# Shaping a nanobody against an ester cyclase

The target is an ester cyclase from Nitrolancea hollandica Lb, possibly a single domain of it: MSVEANMAIIQRRYQDLNRHDLDAAMTLLAPNFVFYAPGATEVTDASGWRRFFTMYYRAFPDLRFIEDQAFASGNNVALRWTAHGTQLNEFLSVPPTGKQITTLGIALFHIEGDKIAAEWLEFDQLGLVQQLGVILVRGRLASS

The starting binder is a nanobody (VHH) of 112 residues: EVQLVESGGGLVQAGGSLRLSCVASGINISSSQLAWYRQPPGNERDWVATIAGDLTAYADSVKGRFTVSRDNAKNTLYLQMNSLEPEDTATYYCWDYDNEIWGQGTLVTVSS

Predicted starting complex, target first:
Amino acid sequence: MSVEANMAIIQRRYQDLNRHDLDAAMTLLAPNFVFYAPGATEVTDASGWRRFFTMYYRAFPDLRFIEDQAFASGNNVALRWTAHGTQLNEFLSVPPTGKQITTLGIALFHIEGDKIAAEWLEFDQLGLVQQLGVILVRGRLASS
Amino acid sequence: EVQLVESGGGLVQAGGSLRLSCVASGINISSSQLAWYRQPPGNERDWVATIAGDLTAYADSVKGRFTVSRDNAKNTLYLQMNSLEPEDTATYYCWDYDNEIWGQGTLVTVSS
């Protein structure tokens, strides 16, 4: 689709995420959708994408994205974003801390028709966990 | 069987207040993570507020006006809504994160 139409799909994606409506957000995913989660060496699919975001919303129920800067060329959209949240529940074996986090990230989207066919998502997960007051040491989390 | 039943919705004038209730059965509300969501007419569902243990979080659009709380003896979640605006008009739902269960909803209409 046009650059403008592809950008609108991504704007709708983040509107759905900021309403915490994963059912609505999943309607934008193509049947052949592939998801490259942060730090993953293997792809997953729409159900893996749903599990990923479910884990984050459970831990950070006020999770909110700001679309900082978007670039589009052909059927690809790149987005630099900022996320804010407060840890109200367990996250990666870290007990609830009540701490606020801010993290920056980048997502790349490939659009086919009017659907998202692929998403590459990256952000500093270690930095996020460090904001919660812990440090990862040799594959274990430790309180700071 | 887990059930959530909302009540307390109605018609209220702008600037008014309303308290919603969500009575839970089949779960212990004191140990649950629960949320309020709302769906404006003809629009998508929005997150409003969450309570987990002693911690709460709110959507920016309702901060300072809405308060989520619970009464463990009544196994009931509350949403106190103050300084209501026409944009707060919606069907309000409670949500249980652990069981992924919605209530049936209660309609709030805020007239200008």

The site spans target helices (including Arg19, Asp23 and Arg58), loops (His20, Asp21, Pro61, Asp62, Leu88, Asn89, Thr97) and strands (Thr86, Gly98). At the start, the binder's framework meets the region around Arg19, its CDR2 loop lies against Pro61 and Leu88, and CDR1 and CDR3 converge on Arg58. Numbering is sequential along each chain, with no antibody scheme.

Every structure here, and every verdict on whether binding rises, falls or holds, comes from computation rather than measurement. Each candidate mutates the binder and is compared with the reference, the best design so far.

## 1. Thr56→Ile

Binder Thr56, in CDR2, only grazes target Leu88. What does the more hydrophobic isoleucine do here?

Result: Predicted binding is reduced, and no reliable binding pose emerges. So faint an original contact does little to explain the loss.

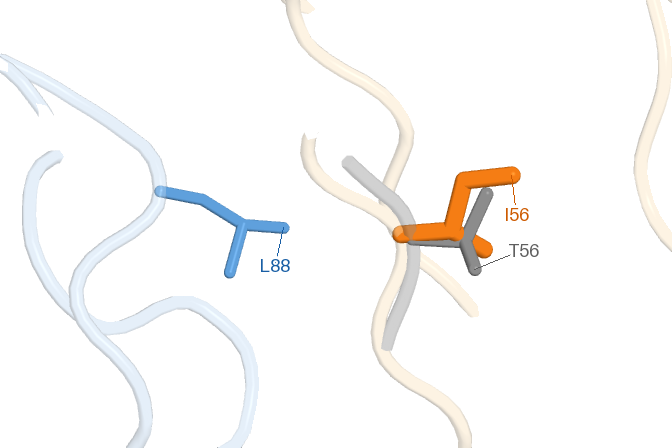
Thr56→Ile overlaid on the earlier pose near target Leu88, with the old side chain gray, the new one orange and target residues blue. Throughout, dashed lines are the polar contacts of just the one model drawn; the description keeps to bonds found in a majority of the models.

## 2. Thr56→Phe

How does an aromatic ring fare in place of the same threonine, at the edge of target Leu88?

Result: This candidate comes out behind in the prediction, with its placement uncertain. Both replacements are larger and lack a hydroxyl, so threonine's size or polarity may matter.

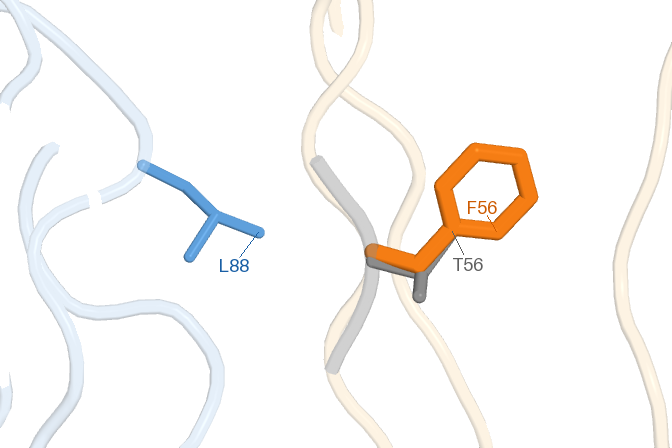
Thr56→Phe overlaid on the earlier pose, beside target Leu88.

## 3. Thr50→Ile

Binder Thr50, in CDR2, rests against target Pro61. What follows when isoleucine takes its place?

Result: Predicted binding is weaker, and the complex cannot be modelled with confidence. Isoleucine keeps threonine's branching but adds bulk, for which there may be no room.

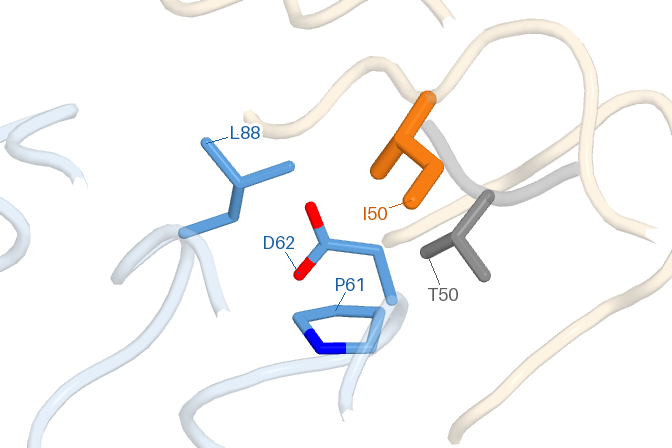
Thr50→Ile with target Pro61, Asp62 and Leu88.

## 4. Asp98→Leu

Binder Asp98, in CDR3, forms a salt bridge with target Arg58. What if it becomes an uncharged leucine?

Result: The mutation is predicted to destabilize the complex, leaving no dependable pose. Leucine cannot pair with arginine's positive charge, a likely reason.

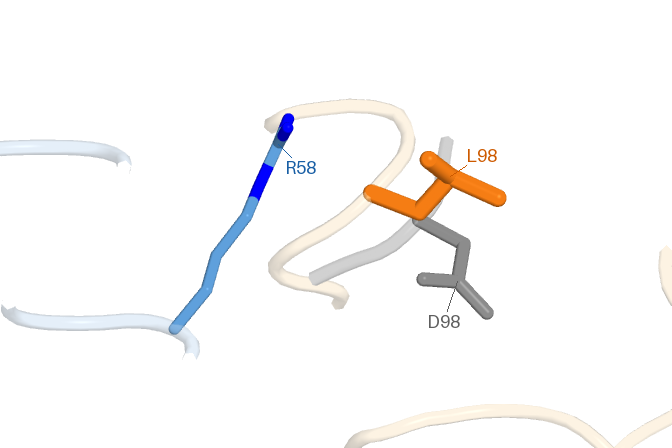
Asp98→Leu with target Arg58.

## 5. Thr50→Glu

What does a negative charge do at binder position 50, where threonine touches target Pro61?

Result: Glutamate is expected to reduce affinity, and its binding pose is unresolved. A longer, charged side chain probably fits poorly against the nonpolar proline ring.

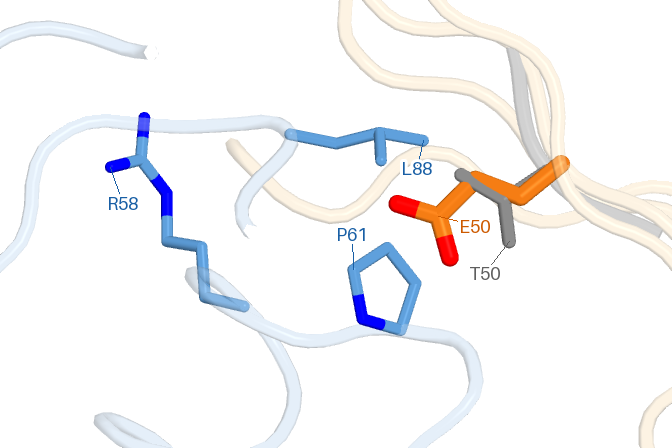
Thr50→Glu overlaid on the earlier pose, with target Arg58, Pro61 and Leu88.

## 6. Ala57→Val

Binder Ala57, in CDR2, contacts target Asp62 and Leu88. What difference do valine's two extra carbons make?

Result: Predicted binding is greatly improved, and this candidate becomes the reference. Val57 keeps both contacts and adds target Pro61 and Thr86, suggesting that it fills space alanine left empty. Elsewhere, binder Tyr97 gains contact with Pro61, and binder Glu44 no longer sits close to the like charge of target Asp21.

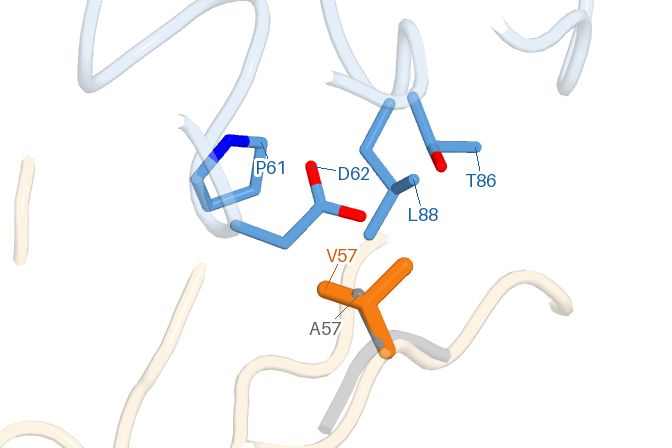
Ala57→Val with target Pro61, Asp62, Thr86 and Leu88.

## 7. Asp98→Tyr

In the current reference, binder Asp98 only brushes target Arg58. How does tyrosine perform there?

Result: It comes out far behind in the prediction, without a trustworthy pose. Like leucine, tyrosine adds bulk and removes the charge, so an acid near Arg58 may help even when direct contact is slight.

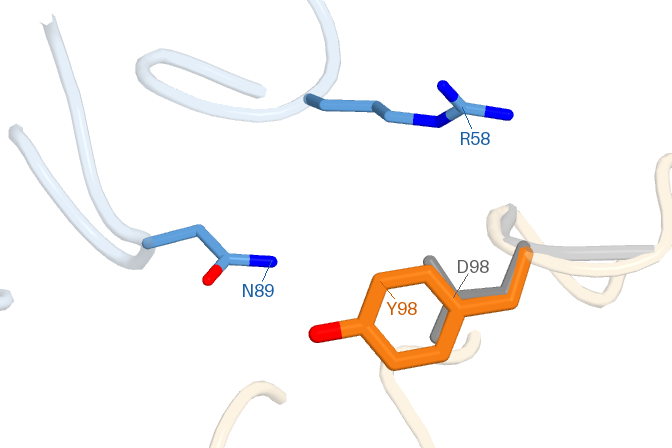
Asp98→Tyr overlaid on the earlier pose, with target Arg58 and Asn89.

## 8. Tyr97→Leu

Binder Tyr97, in CDR3, lies against target Arg58 and Pro61. What happens with leucine instead?

Result: Predicted binding is much weaker. Leu97 retains Arg58 but misses Pro61. Binder Gln33, Leu55 and Val57 also lose their packing against target Asn89, Gly98 and Thr86, respectively. The broad aromatic ring probably helps seat the wider interface.

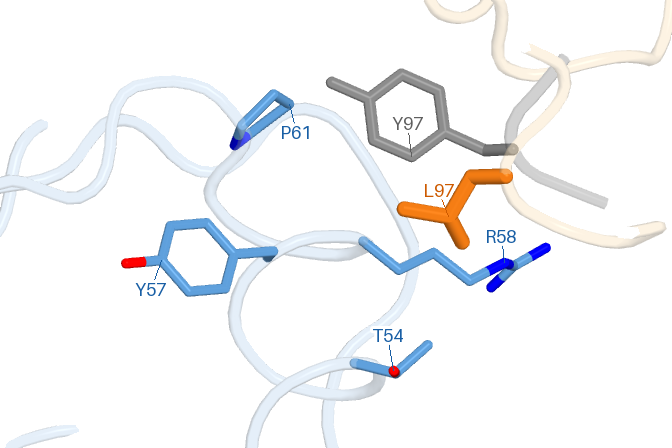
Tyr97→Leu with target Thr54, Tyr57, Arg58 and Pro61.

## 9. Ser31→Thr

Binder Ser31, in CDR1, has no consistent contact with the target. What is the effect of adding a methyl group?

Result: The mutation is expected to enhance affinity and joins Val57 in the reference. Thr31 makes no lasting contact either, so the interface does not explain the gain. An effect on loop shape is possible.

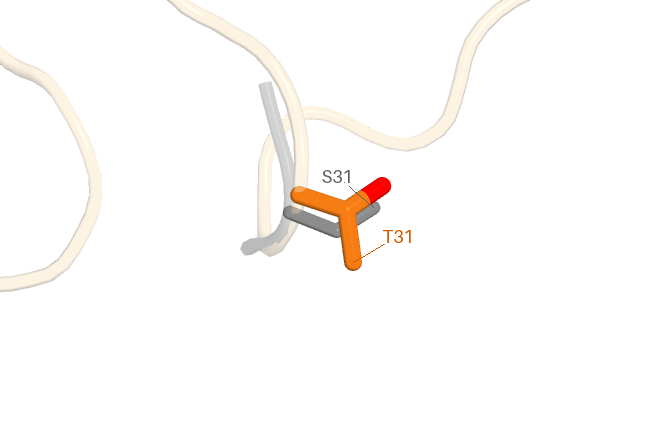
Ser31→Thr, with no target residue near enough to be drawn.

## 10. Leu55→Arg

Binder Leu55, in CDR2, packs against target Leu88 and Gly98. How does a long, positively charged arginine compare?

Result: Predicted binding is stronger, and Arg55 is carried forward alongside Thr31 and Val57. It preserves both contacts and adds a hydrogen bond to the backbone of target Thr97. Its carbon stem can pack much as leucine does, while its polar tip may better suit the surroundings.

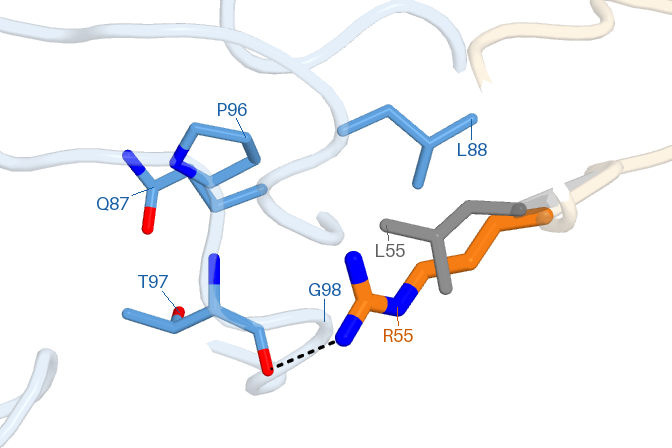
Leu55→Arg with target Gln87, Leu88, Pro96, Thr97 and Gly98.

## 11. Tyr97→Lys

What if lysine replaces binder Tyr97, whose ring spans target Arg58 and Pro61?

Result: The change is predicted to destabilize the complex severely, and no convincing pose is found. Like leucine, lysine lacks the flat ring, and its charge may also repel Arg58.

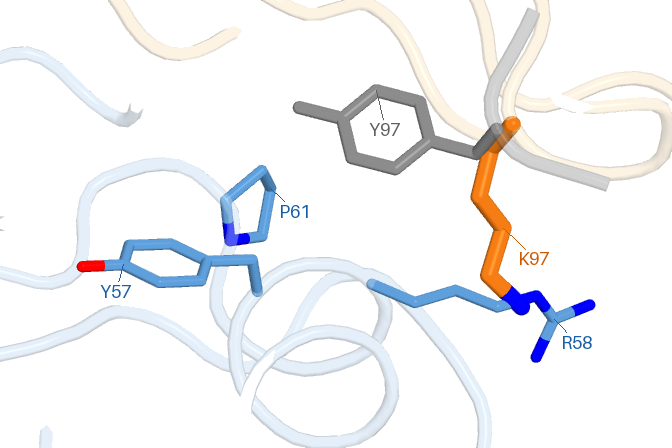
Tyr97→Lys overlaid on the earlier pose, with target Tyr57, Arg58 and Pro61.

## 12. Thr50→Glu

Binder Thr50 still touches target Pro61. How does glutamate behave now that the reference carries three mutations?

Result: Predicted binding is sharply reduced, again without a reliable pose. Together with the isoleucine result, this suggests the position needs a small side chain.

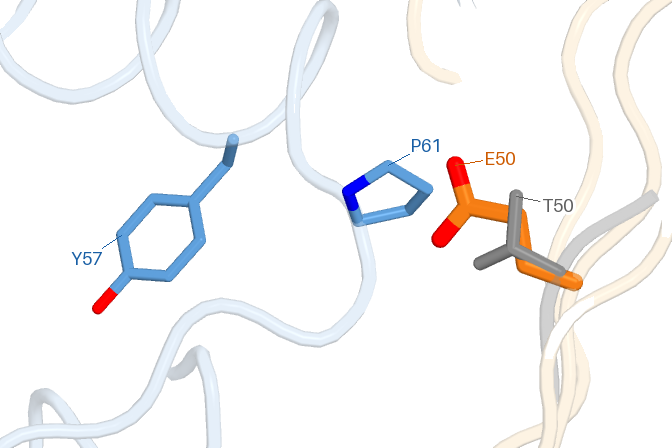
Thr50→Glu with target Tyr57 and Pro61.

## 13. Val57→Asn

Binder Val57 nestles among target Pro61, Asp62, Thr86 and Leu88. What does asparagine, similar in size but polar, do there?

Result: The candidate comes out well behind in the prediction and cannot be placed confidently. This spot seems to favor nonpolar packing, and burying an amide without hydrogen-bond partners would be costly.

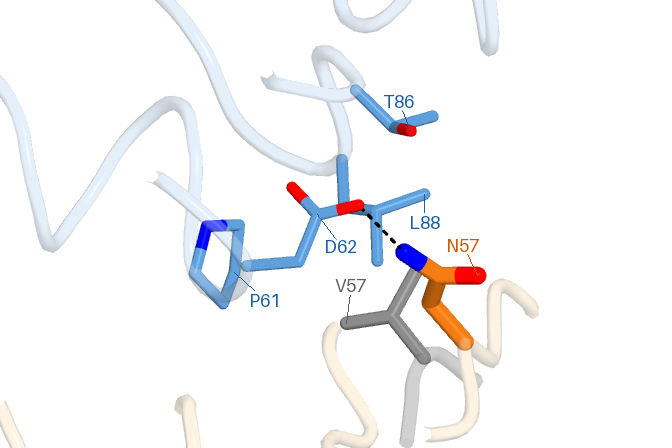
Val57→Asn with target Pro61, Asp62, Thr86 and Leu88.

## 14. Arg55→Ile

Binder Arg55 contacts target Leu88 and Gly98 and hydrogen-bonds to the Thr97 backbone. What comes of a switch to isoleucine?

Result: The mutation is expected to reduce affinity greatly. Ile55 touches only Leu88, and binder Val57 loses target Thr86. A hydrophobic side chain that branches next to the backbone may sit awkwardly in this loop.

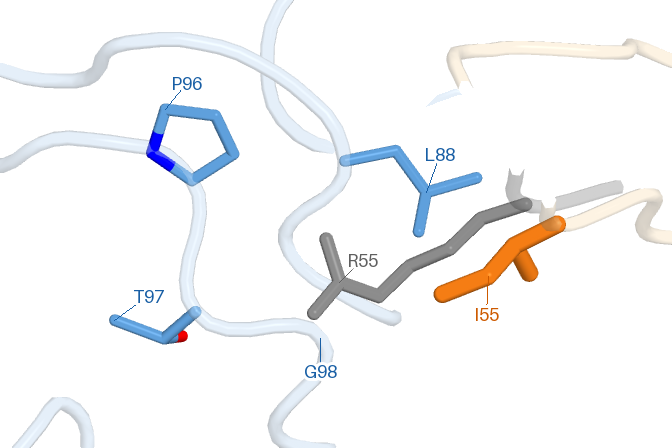
Arg55→Ile with target Leu88, Pro96, Thr97 and Gly98.

## 15. Asp98→Glu

In this reference, binder Asp98 forms a salt bridge with target Arg58. What does lengthening the acid by one carbon do?

Result: Predicted binding is essentially unchanged, so Asp98 stays. Glu98 makes the same salt bridge, suggesting that charge matters more than exact reach.

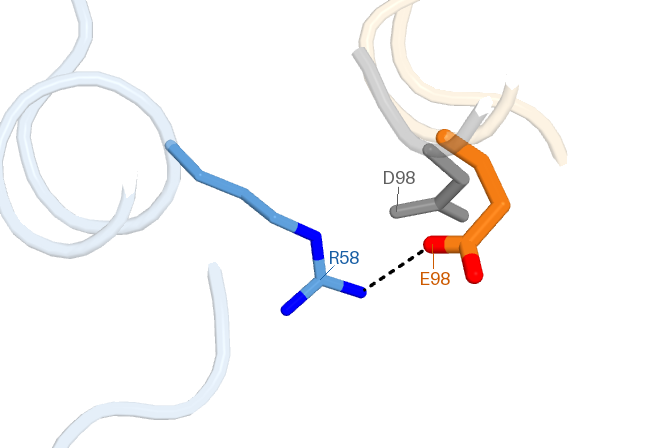
Asp98→Glu with target Arg58.

## 16. Ala52→Phe

Binder Ala52, in CDR2, sits against target Leu88. How does a much larger phenylalanine fare?

Result: The two come out about level in the prediction, and the reference keeps Ala52. Phe52 touches target Asn89 as well as Leu88. There appears to be room for the ring, but the extra contact brings no clear gain.

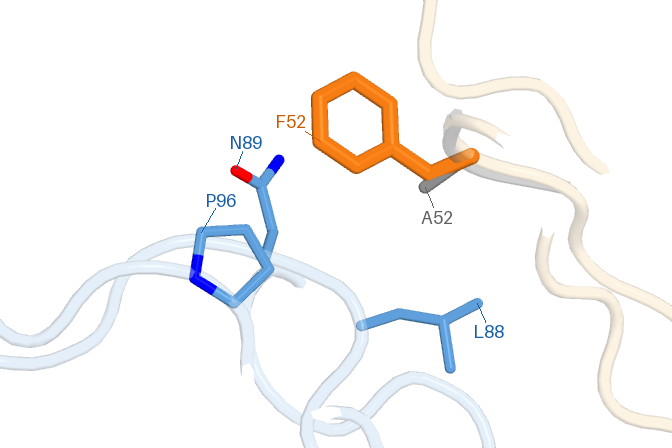
Ala52→Phe with target Leu88, Asn89 and Pro96.

## 17. Arg55→Ser

What happens when a small, polar serine replaces binder Arg55, which reaches target Leu88, Thr97 and Gly98?

Result: Predicted binding is about the same, and Arg55 is retained. Ser55 touches only Leu88, and binder Val57 loses target Thr86. Isoleucine lost the same contacts and fared far worse, so those losses cannot explain the difference, and the Thr97 hydrogen bond looks dispensable. Polarity may be what arginine and serine both contribute.

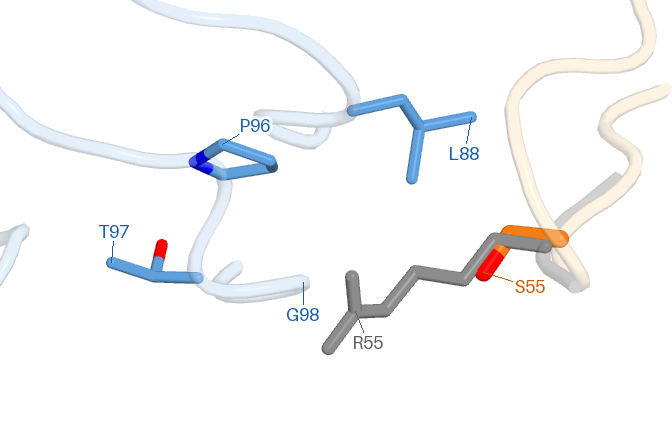
Arg55→Ser with target Leu88, Pro96, Thr97 and Gly98.

## What does this target want from a binder?

The best design carries Ser31→Thr/Leu55→Arg/Ala57→Val: EVQLVESGGGLVQAGGSLRLSCVASGINISTSQLAWYRQPPGNERDWVATIAGDRTVYADSVKGRFTVSRDNAKNTLYLQMNSLEPEDTATYYCWDYDNEIWGQGTLVTVSS

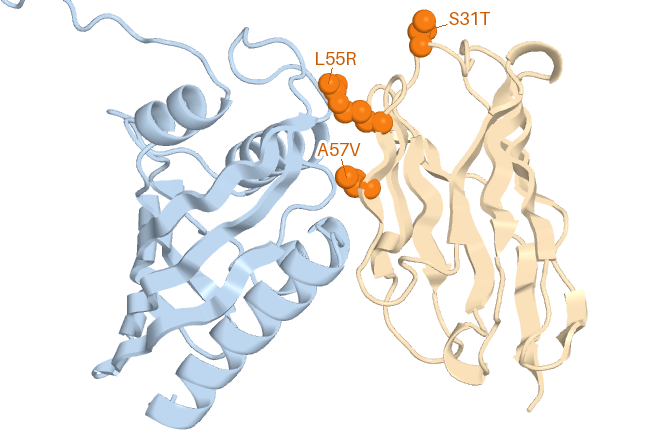
The whole final complex, with the target pale blue, the binder pale orange and side chains that differ from the start as orange spheres.

This design comes out far ahead of the start in the prediction, with a confidently modelled interface. Part of that interface is never mutated here. Binder Gln33 hydrogen-bonds to target Asn89 and the Arg58 backbone. In the framework, Tyr37 and Trp47 pack against target His20, Trp47 also reaches target Pro61 and Asp62, Glu44 pairs with target Arg12, and Arg45 pairs with target Asp21 and Asp23.

Among the binder positions tested, the predictions favor a compact, nonpolar valine at 57, tyrosine at 97 across target Arg58 and Pro61, and either acid at 98 to pair with Arg58. They prefer polar arginine or serine at 55 and threonine at 31, 50 and 56, while 52 accepts alanine or phenylalanine.

They disfavor larger side chains at 50, bulky hydrophobic ones at 56, asparagine at 57, isoleucine at 55, and losing either the ring at 97 or the negative charge at 98.